The target is a restriction endonuclease domain-containing protein from Microcystis, or possibly one domain of it. Its site centres on an exposed β-strand flanked by a helix and loops, against which a 65-residue minibinder lays a strand of its own.

Target sequence: MRKKAIYERTFRTPDYFIYDPFDGNSLQGWHLGADQRYHSLERNERGWLWCETLGYWLGTWEGTIDRETAIWARFYDPEGNLIPLPEEAAQEQAAAAQEQAAAAQEQLNATQQALEAERQRSQQLAARLREMGIEL

Starting binder: MRAVRIGNVYVFPLEGEDRRGRPALLIFPTRDPDFDAEEAARLNFPDIPVDGPDPRFLRFFRRRR

Structure prediction before any mutation:
């Protein structure tokens, strides 16, 4: 009796879910109520289930991961933003770095053009001063 | 069968005749690092298959730190 009660407390999570990755509409979840019974979770307007244990939404996401396209089960933050996988986060940082490098190259090109224009203006000024008999 | 822990989530495949011969995933969110998910699955879901889940499906339960 006492051992069974300890096992039930230890092994009964507040939430659990079942998902068939080959049927994107199959996501189901249950929450352990104060009556010590599991009650089915209701989907929000996006079809997602609240995971109170973690404080995130569990939902679905259709897309490609590692060249495999499927309807994946994924977590969303409380505001509804998809929580990125590590490889997705790394790709976003790489893309941001590439964009910064491109912006820096454009700035370098603009500076080089301005420097050349200033060199040409200086040469024109020197030529006009020589025409006026002024020595540089 | 062996549960796979991904951050704060344990995942098991489920197999059964009502699954049309395809596994489904049983998902246990927990913050208890000592949670024995395999024992919990056996006590509550005796039909949990012995084989672990396909690793390709487990990555979508990972969470970025």
């Amino acid at each position: 009796m006492r051992k069974k009660a300890i096992y039930e407390r230890t092994f009964r999570t507040p939430d659990y879910f079942i998902y068939d990755p080959f049927d994107g509409n199959s996501l189901q979840g249950w929450h352990l109520g104060a009556d010590q019974r599991y009650h089915s979770l209701e989907r929000n307007e996006r079809g997602w289930l609240w995971c109170e244990t973690l404080g995130y939404w569990l939902g679905t996401w259709e897309g490609t991961i590692d060249r495999e396209t499927a309807i994946w089960a994924r977590f969303y933050d409380p505001e509804g933003n998809l929580i990125p996988l590590p490889e997705e986060a790394a790709q976003e940082q790489a893309a941001a770095a590439q964009e910064q490098a491109a912006a820096a190259q454009e700035q370098l090109n603009a500076t080089q053009q301005a420097l050349e224009a200033e060199r040409q203006r200086s040469q024109q000024l020197a030529a006009r001063l020589r025409e006026m008999g002024i020595e540089l | 069968m062996r549960a796979v822990r991904i951050g704060n989530v344990y995942v098991f495949p489920l197999e059964g005749e009502d699954r049309r011969g395809r596994p489904a995933l049983l998902i246990f969110p927990t913050r208890d690092p000592d949670f024995d998910a395999e024992e919990a699955a056996r006590l509550n879901f005796p039909d949990i298959p012995v084989d672990g889940p396909d690793p390709r499906f487990l990555r979508f339960f990972r969470r970025r730190r």

All structures are computed, and outcomes reflect predictions of the interface, not measured affinities. Each variant is made from, and compared with, the best design so far, called the working design. Substitutions are always in the binder, and residues belong to the binder unless assigned to the target.

## Variant 1

In p.Ala24Phe/p.Pro29Lys, both positions lie on the binder's interface strand. Ala24 grazes target Ile18, Tyr19 and Asp20, while Pro29 hydrogen-bonds to target Thr13 and sits against Asp15, Phe17, Cys51, Thr53 and Leu54. Predicted binding is weaker, and the complex cannot be modelled reliably. Lysine may be too long and charged for this partly nonpolar pocket, though Phe24 could also contribute.

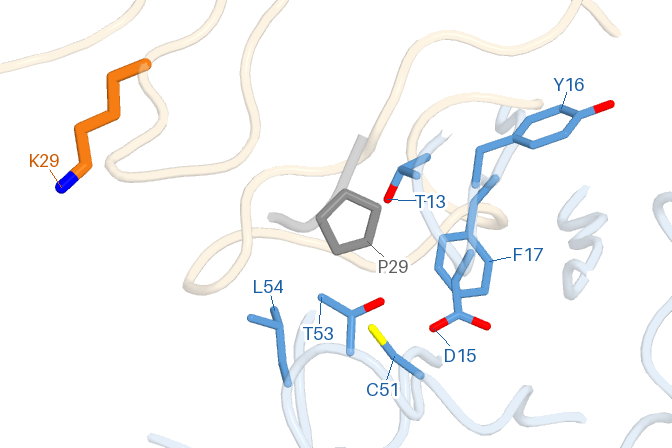
p.Pro29Lys overlaid on the earlier pose near target Phe17, Cys51 and Leu54, with the old side chain gray, the new orange and target residues blue. In every panel, a dashed line is a polar contact in that particular model; the text follows the consensus of the predictions, so the two can differ.

## Variant 2

The substitutions p.Leu25His/p.Phe57Val replace a strand leucine, which pairs its backbone with target Tyr19 and touches Pro21, and a loop phenylalanine resting on target Pro21 and Phe22. They are predicted to impair binding. No dependable pose emerges; both plausibly remove nonpolar cover from the same target loop.

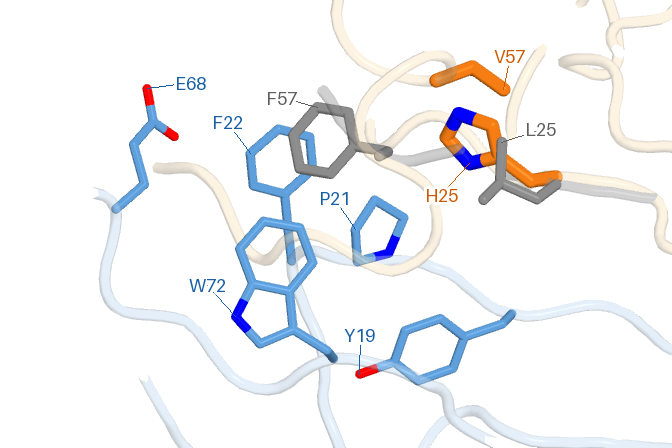
p.Leu25His/p.Phe57Val with target Tyr19, Pro21 and Phe22.

## Variant 3

Before p.Ile27Phe/p.Arg31Lys, Ile27 meets target Phe17 through both backbone and side chain, and loop residue Arg31 hydrogen-bonds to the backbone of target Thr53 and Leu54. Predicted affinity is lower, with the binder's placement uncertain. A ring at 27 may crowd the paired strands, or lysine may not reproduce arginine's hydrogen bonds.

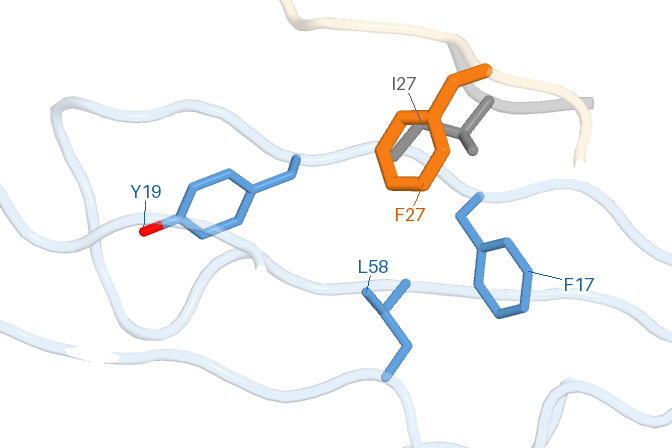
p.Ile27Phe with target Phe17, Tyr19 and Leu58.

## Variant 4

With p.Leu25Asp/p.Phe35His, the leucine opposite target Tyr19 changes along with a loop phenylalanine lying on target Thr10 and Phe11. Binding is predicted to weaken, and the pose is unresolved. Both replacements are more polar, and aspartate also favors strands poorly, which may loosen the pairing.

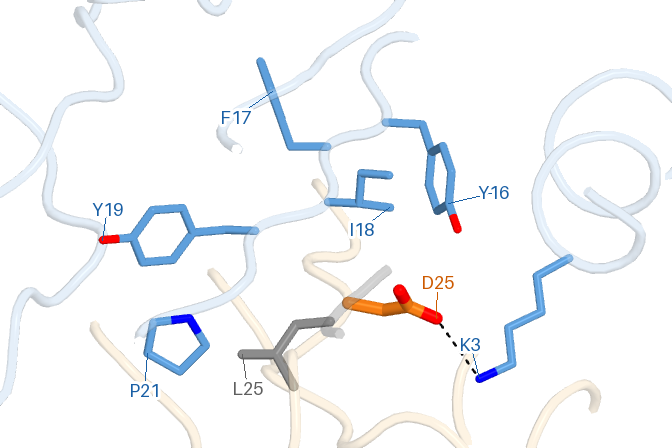
p.Leu25Asp with target Ile18, Tyr19 and Pro21.

## Variant 5

The pair p.Pro23Gln/p.Pro29Val replaces the prolines at either end of the interface strand. Pro23 brushes target Asp20 and Pro21, and Pro29 occupies the pocket by target Phe17 and Cys51. Predicted binding is stronger, and this becomes the working design.

In a shifted pose, Gln23 lies against target Pro21 and Phe22. Val29 stays in the pocket and adds a backbone hydrogen bond with target Asp15, while Ile6 and Val9 settle against target Leu54. Valine supplies the backbone NH that proline lacks, so longer strand pairing is a likely explanation, although neither substitution is tested alone.

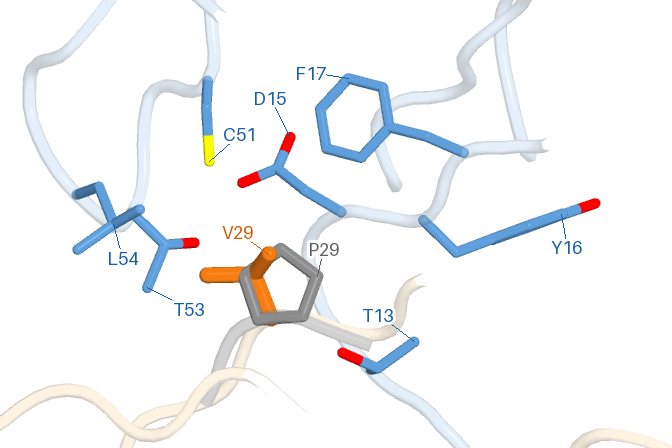
p.Pro29Val with target Asp15, Phe17, Cys51 and Thr53.

## Variant 6

In p.Ala24Val/p.Arg63Glu, Ala24 only skims target Tyr19, and Arg63, in the binder's tail, lightly touches target Phe22 and Glu68. The pair is predicted to improve binding and is carried forward. Val24 grazes target Ile18 and Tyr19, and Glu63 has no lasting partner. The pose shifts, bringing Ala40 to target Phe11 and Arg59 to target Asp66. Valine's preference for strands may help, but the new side chains' contacts explain little.

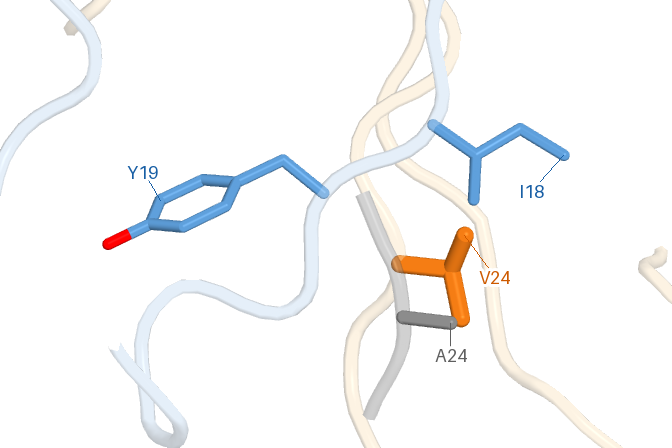
p.Ala24Val with target Ile18 and Tyr19.

## Variant 7

Next, p.Val24Gln/p.Val29His exchanges the valine grazing target Ile18 and Tyr19 and the valine in the pocket by target Cys51. Predicted affinity is much lower, and no reliable complex forms in the model. Histidine may be too bulky and polar for the pocket, and losing both β-branched residues could destabilize the strand.

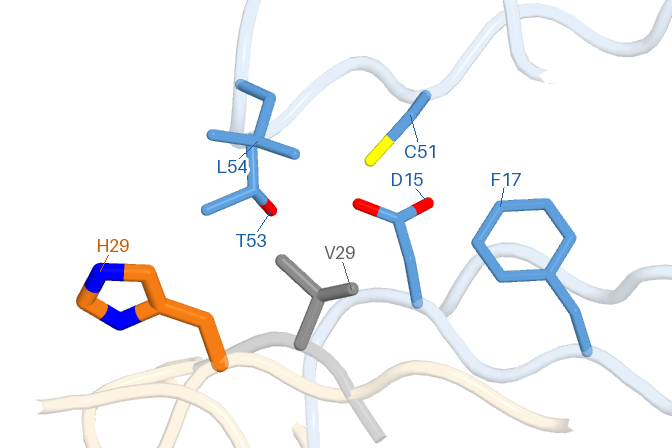
p.Val29His overlaid on the earlier pose, with target Phe17, Cys51 and Leu54.

## Variant 8

The substitutions p.Gln23Glu/p.Phe28Ala alter the glutamine against target Pro21 and Phe22 and a strand phenylalanine spanning target Phe11, Thr13 and Tyr16. Predicted binding is far weaker. The binder shifts, Ala28 reaches only target Tyr16, and Glu23 hardly meets target Asp20 and Pro21. Lost aromatic packing is a likely cost, perhaps compounded by placing an acid near target Asp20.

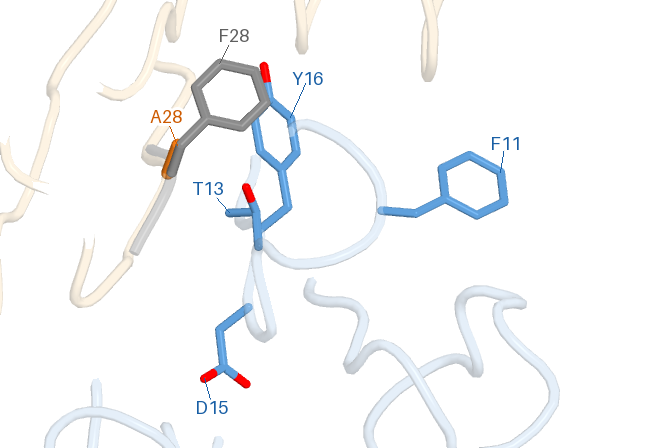
p.Phe28Ala with target Phe11, Thr13 and Tyr16.

## Variant 9

Two loop arginines change in p.Arg31Asn/p.Arg59Lys: Arg31 rests on target Thr53, and Arg59 forms a salt bridge with target Asp66. Predicted affinity is essentially unchanged, and the working design stays. Both new residues keep only faint contact with those partners, while a pose shift restores Val29's hydrogen bond to target Thr13. These arginine contacts appear dispensable here, perhaps because they are exposed to solvent.

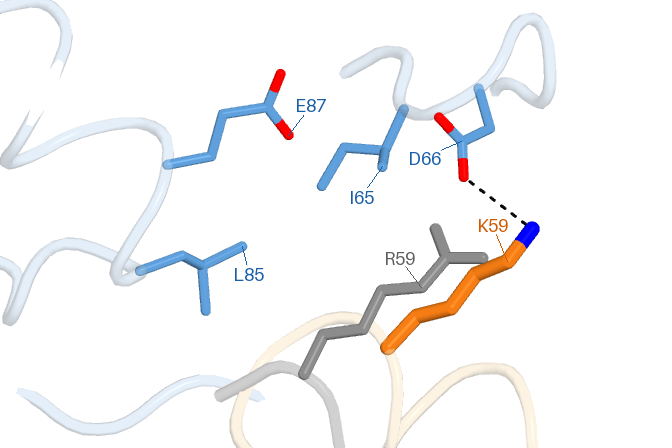
p.Arg59Lys with target Ile65, Asp66 and Glu87.

## Variant 10

In p.Leu25Tyr/p.Val29Asn, the altered residues are those whose backbones pair with target Tyr19 and Asp15, respectively. The pair is predicted to impair binding severely, leaving no trustworthy pose. Asparagine is close to valine in size, so its polarity and poor strand preference are plausible causes, but Tyr25 may share responsibility.

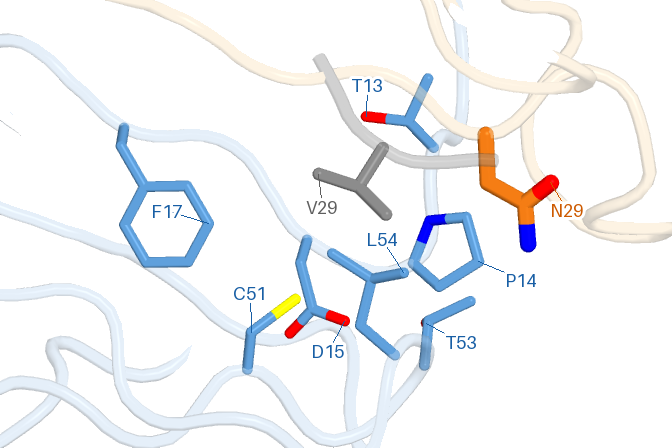
p.Val29Asn overlaid on the earlier pose, with target Asp15, Phe17 and Cys51.

## Variant 11

The combination p.Leu25Tyr/p.Phe60Ile repeats the substitution opposite target Tyr19 and replaces a loop phenylalanine lying on target Ile65 and Leu85. Predicted affinity falls sharply. Tyr25 keeps the backbone bond and touches target Tyr19 and Pro21, whereas Ile60 merely skims target Trp72 and Ala73. Losing the ring's nonpolar contacts may be the cost, although a penalty from Tyr25 cannot be excluded.

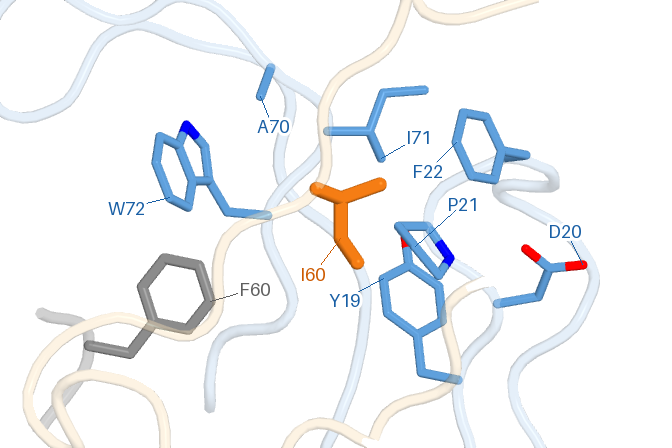
p.Phe60Ile, with the old binder overlaid on the new pose, near target Pro21, Phe22 and Trp72.

## Variant 12

With p.Gln23Leu/p.Arg62Phe, nonpolar residues replace the glutamine on target Pro21 and Phe22 and a tail arginine on target Pro86. Predicted binding is about the same, so neither is kept. Leu23 retains glutamine's partners, Phe62 just reaches target Leu85, and Phe60 loses that contact. Position 23 seems to accept either uncharged side chain.

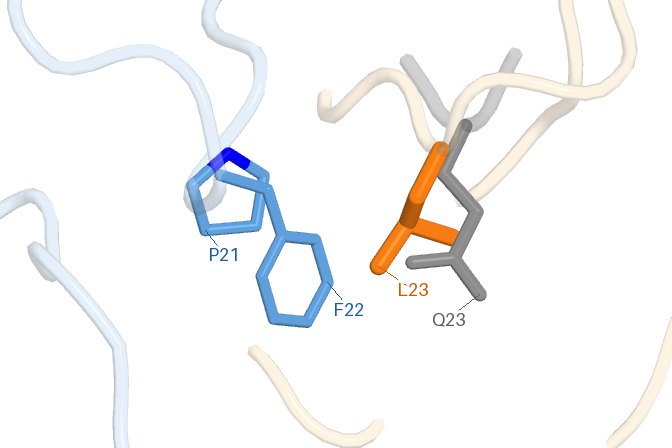
p.Gln23Leu with target Pro21 and Phe22.

## Variant 13

In p.Asn44Leu/p.Val50Ile, Asn44 sits on the binder's helix against target Phe11, while loop residue Val50 makes no persistent target contact. Predicted affinity is higher, and the variant becomes the working design.

Leu44 now lies against target Tyr16, and Ile50 remains off the interface. Arg22 gains a salt bridge with target Asp20 and Val29 regains its bond to target Thr13, although Phe35 and Ala40 leave target Phe11. Leucine suits both a helix and an aromatic neighbor, making it the likelier contributor, but Ile50 could act through the binder's fold.

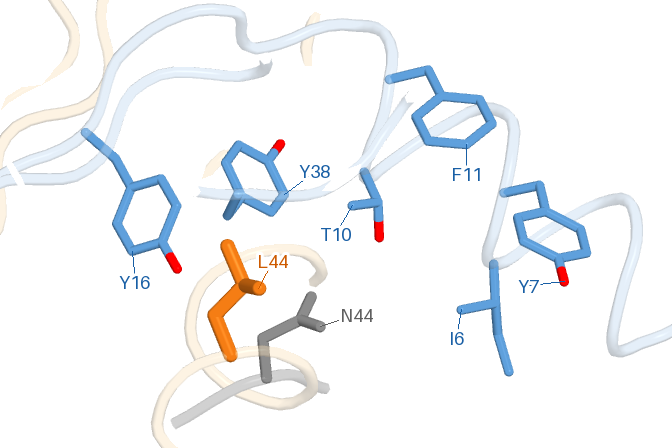
p.Asn44Leu with target Phe11, Tyr16 and Tyr38.

## Variant 14

The residues on either side of Leu44 change in p.Leu43Tyr/p.Phe45Leu. Leu43 contacts target Ile6 and Arg9, and Phe45 spans target Tyr16, Ile18 and Trp30. This is predicted to impair binding. Tyr43 moves to target Thr10 and Phe11, and Leu45 keeps only target Ile18. The smaller side chain probably covers this aromatic patch less well, and Thr30 also loses its hold on target Arg12 and Thr13.

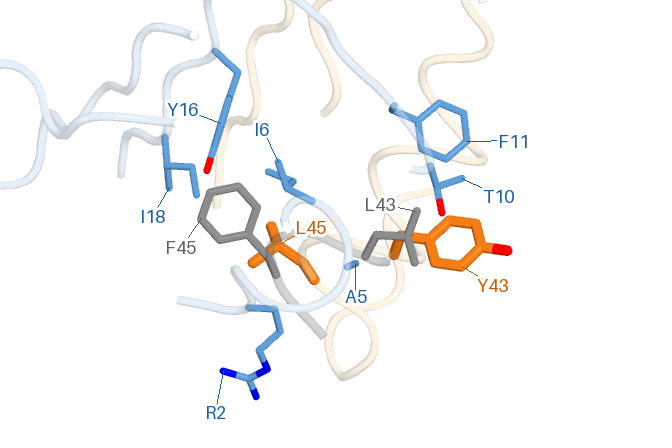
p.Leu43Tyr/p.Phe45Leu with target Ile6, Phe11, Tyr16 and Ile18.

## Variant 15

Before p.Leu25Met/p.Arg31Ala, Leu25 lies against target Tyr19 and Arg31 against target Thr53. Predicted binding is weaker. Met25 preserves leucine's contacts, but Ala31 has none, and neighboring Asp32 loses its salt bridge with target Arg12. Since asparagine at 31 was tolerated in variant 9, the cause may be methionine's flexibility or a loop rearrangement around alanine.

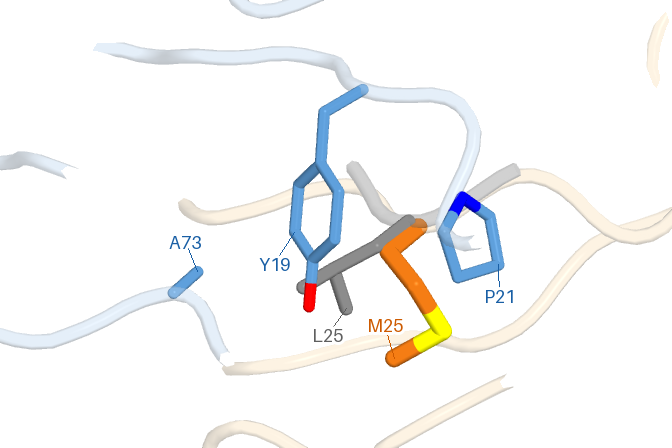
p.Leu25Met with target Tyr19, Pro21 and Ala73.

## Variant 16

The pair p.Phe12Tyr/p.Phe35Leu changes a strand residue with no steady target partner and the loop ring on target Arg12 and Thr13. Predicted affinity holds about level, and the working design is retained. Tyr12 stays off the interface and Leu35 still meets target Arg12, suggesting that position 35 does not require a ring.

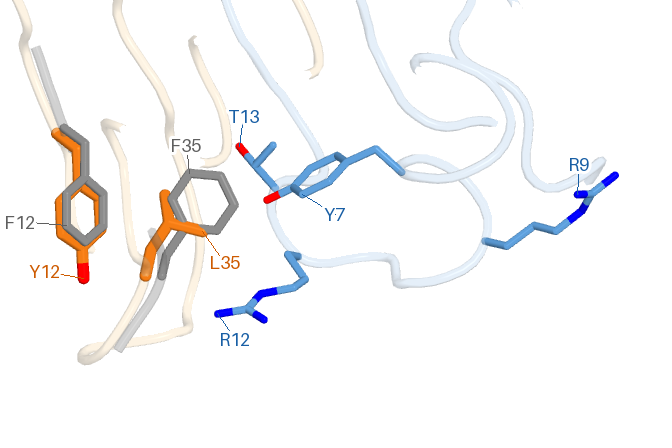
p.Phe12Tyr/p.Phe35Leu with target Arg9, Arg12 and Thr13.

## Variant 17

In p.Ile27Glu/p.Leu58Glu, Ile27 pairs with target Phe17 and rests against both it and target Leu58; the binder's own Leu58 has no stable target contact. Predicted binding is much weaker. In a shifted pose, Glu27 keeps the backbone bond but loses the side-chain packing, and Glu58 remains unengaged. A charge on this hydrophobic patch is the probable cost, though Glu58 may also disturb the binder.

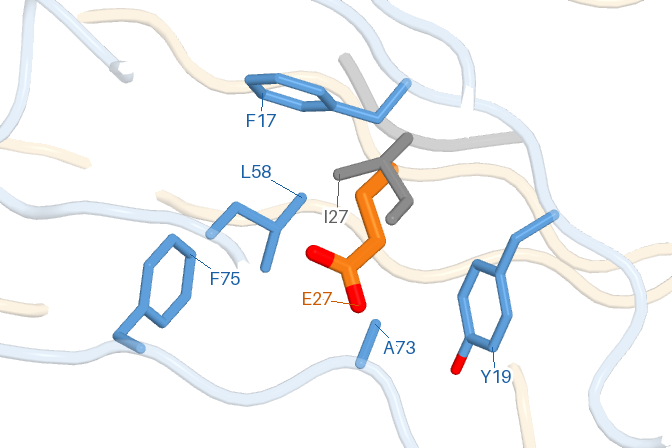
p.Ile27Glu with target Phe17, Tyr19 and Leu58.

## Resulting design and site preferences

The best design is variant 13, which carries p.Pro23Gln/p.Ala24Val/p.Pro29Val/p.Asn44Leu/p.Val50Ile/p.Arg63Glu. Its predicted binding is far stronger than the starting binder's, and its interface is modelled with confidence.

Final binder: MRAVRIGNVYVFPLEGEDRRGRQVLLIFVTRDPDFDAEEAARLLFPDIPIDGPDPRFLRFFRERR

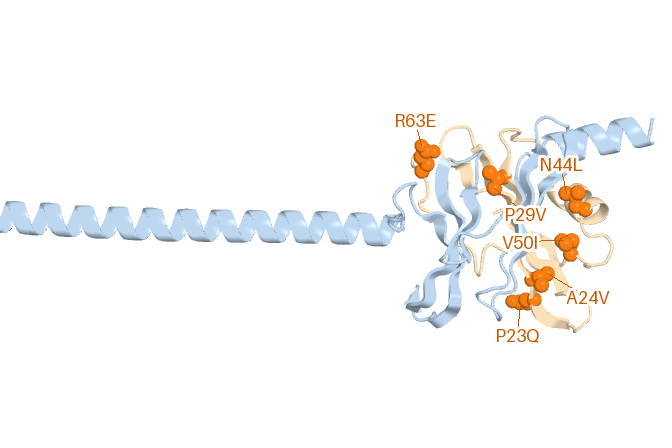
The final complex, with the target pale blue, the binder pale orange and side chains that differ from the start as orange spheres.

Because substitutions came in pairs, preferences at single positions are inferences. The predictions favor a binder strand whose positions 25, 27 and 29 pair with the backbone of target Tyr19, Phe17 and Asp15. They favor leucine at 25, isoleucine at 27 over target Phe17 and Leu58, and a compact nonpolar residue with a free backbone NH, such as valine, at 29 beside target Cys51, Thr53 and Leu54.

Around target Tyr16, the predictions favor phenylalanine at 28 and 45 and leucine at 44; keeping the ring at 60 also appears preferable. Positions 31, 35, 59 and 62 allow some variation, as does 23 among the uncharged replacements tried. The changes to avoid are charged, polar or bulky side chains at 25, 27 and 29, and shrinking the aromatic residues that cover target Tyr16.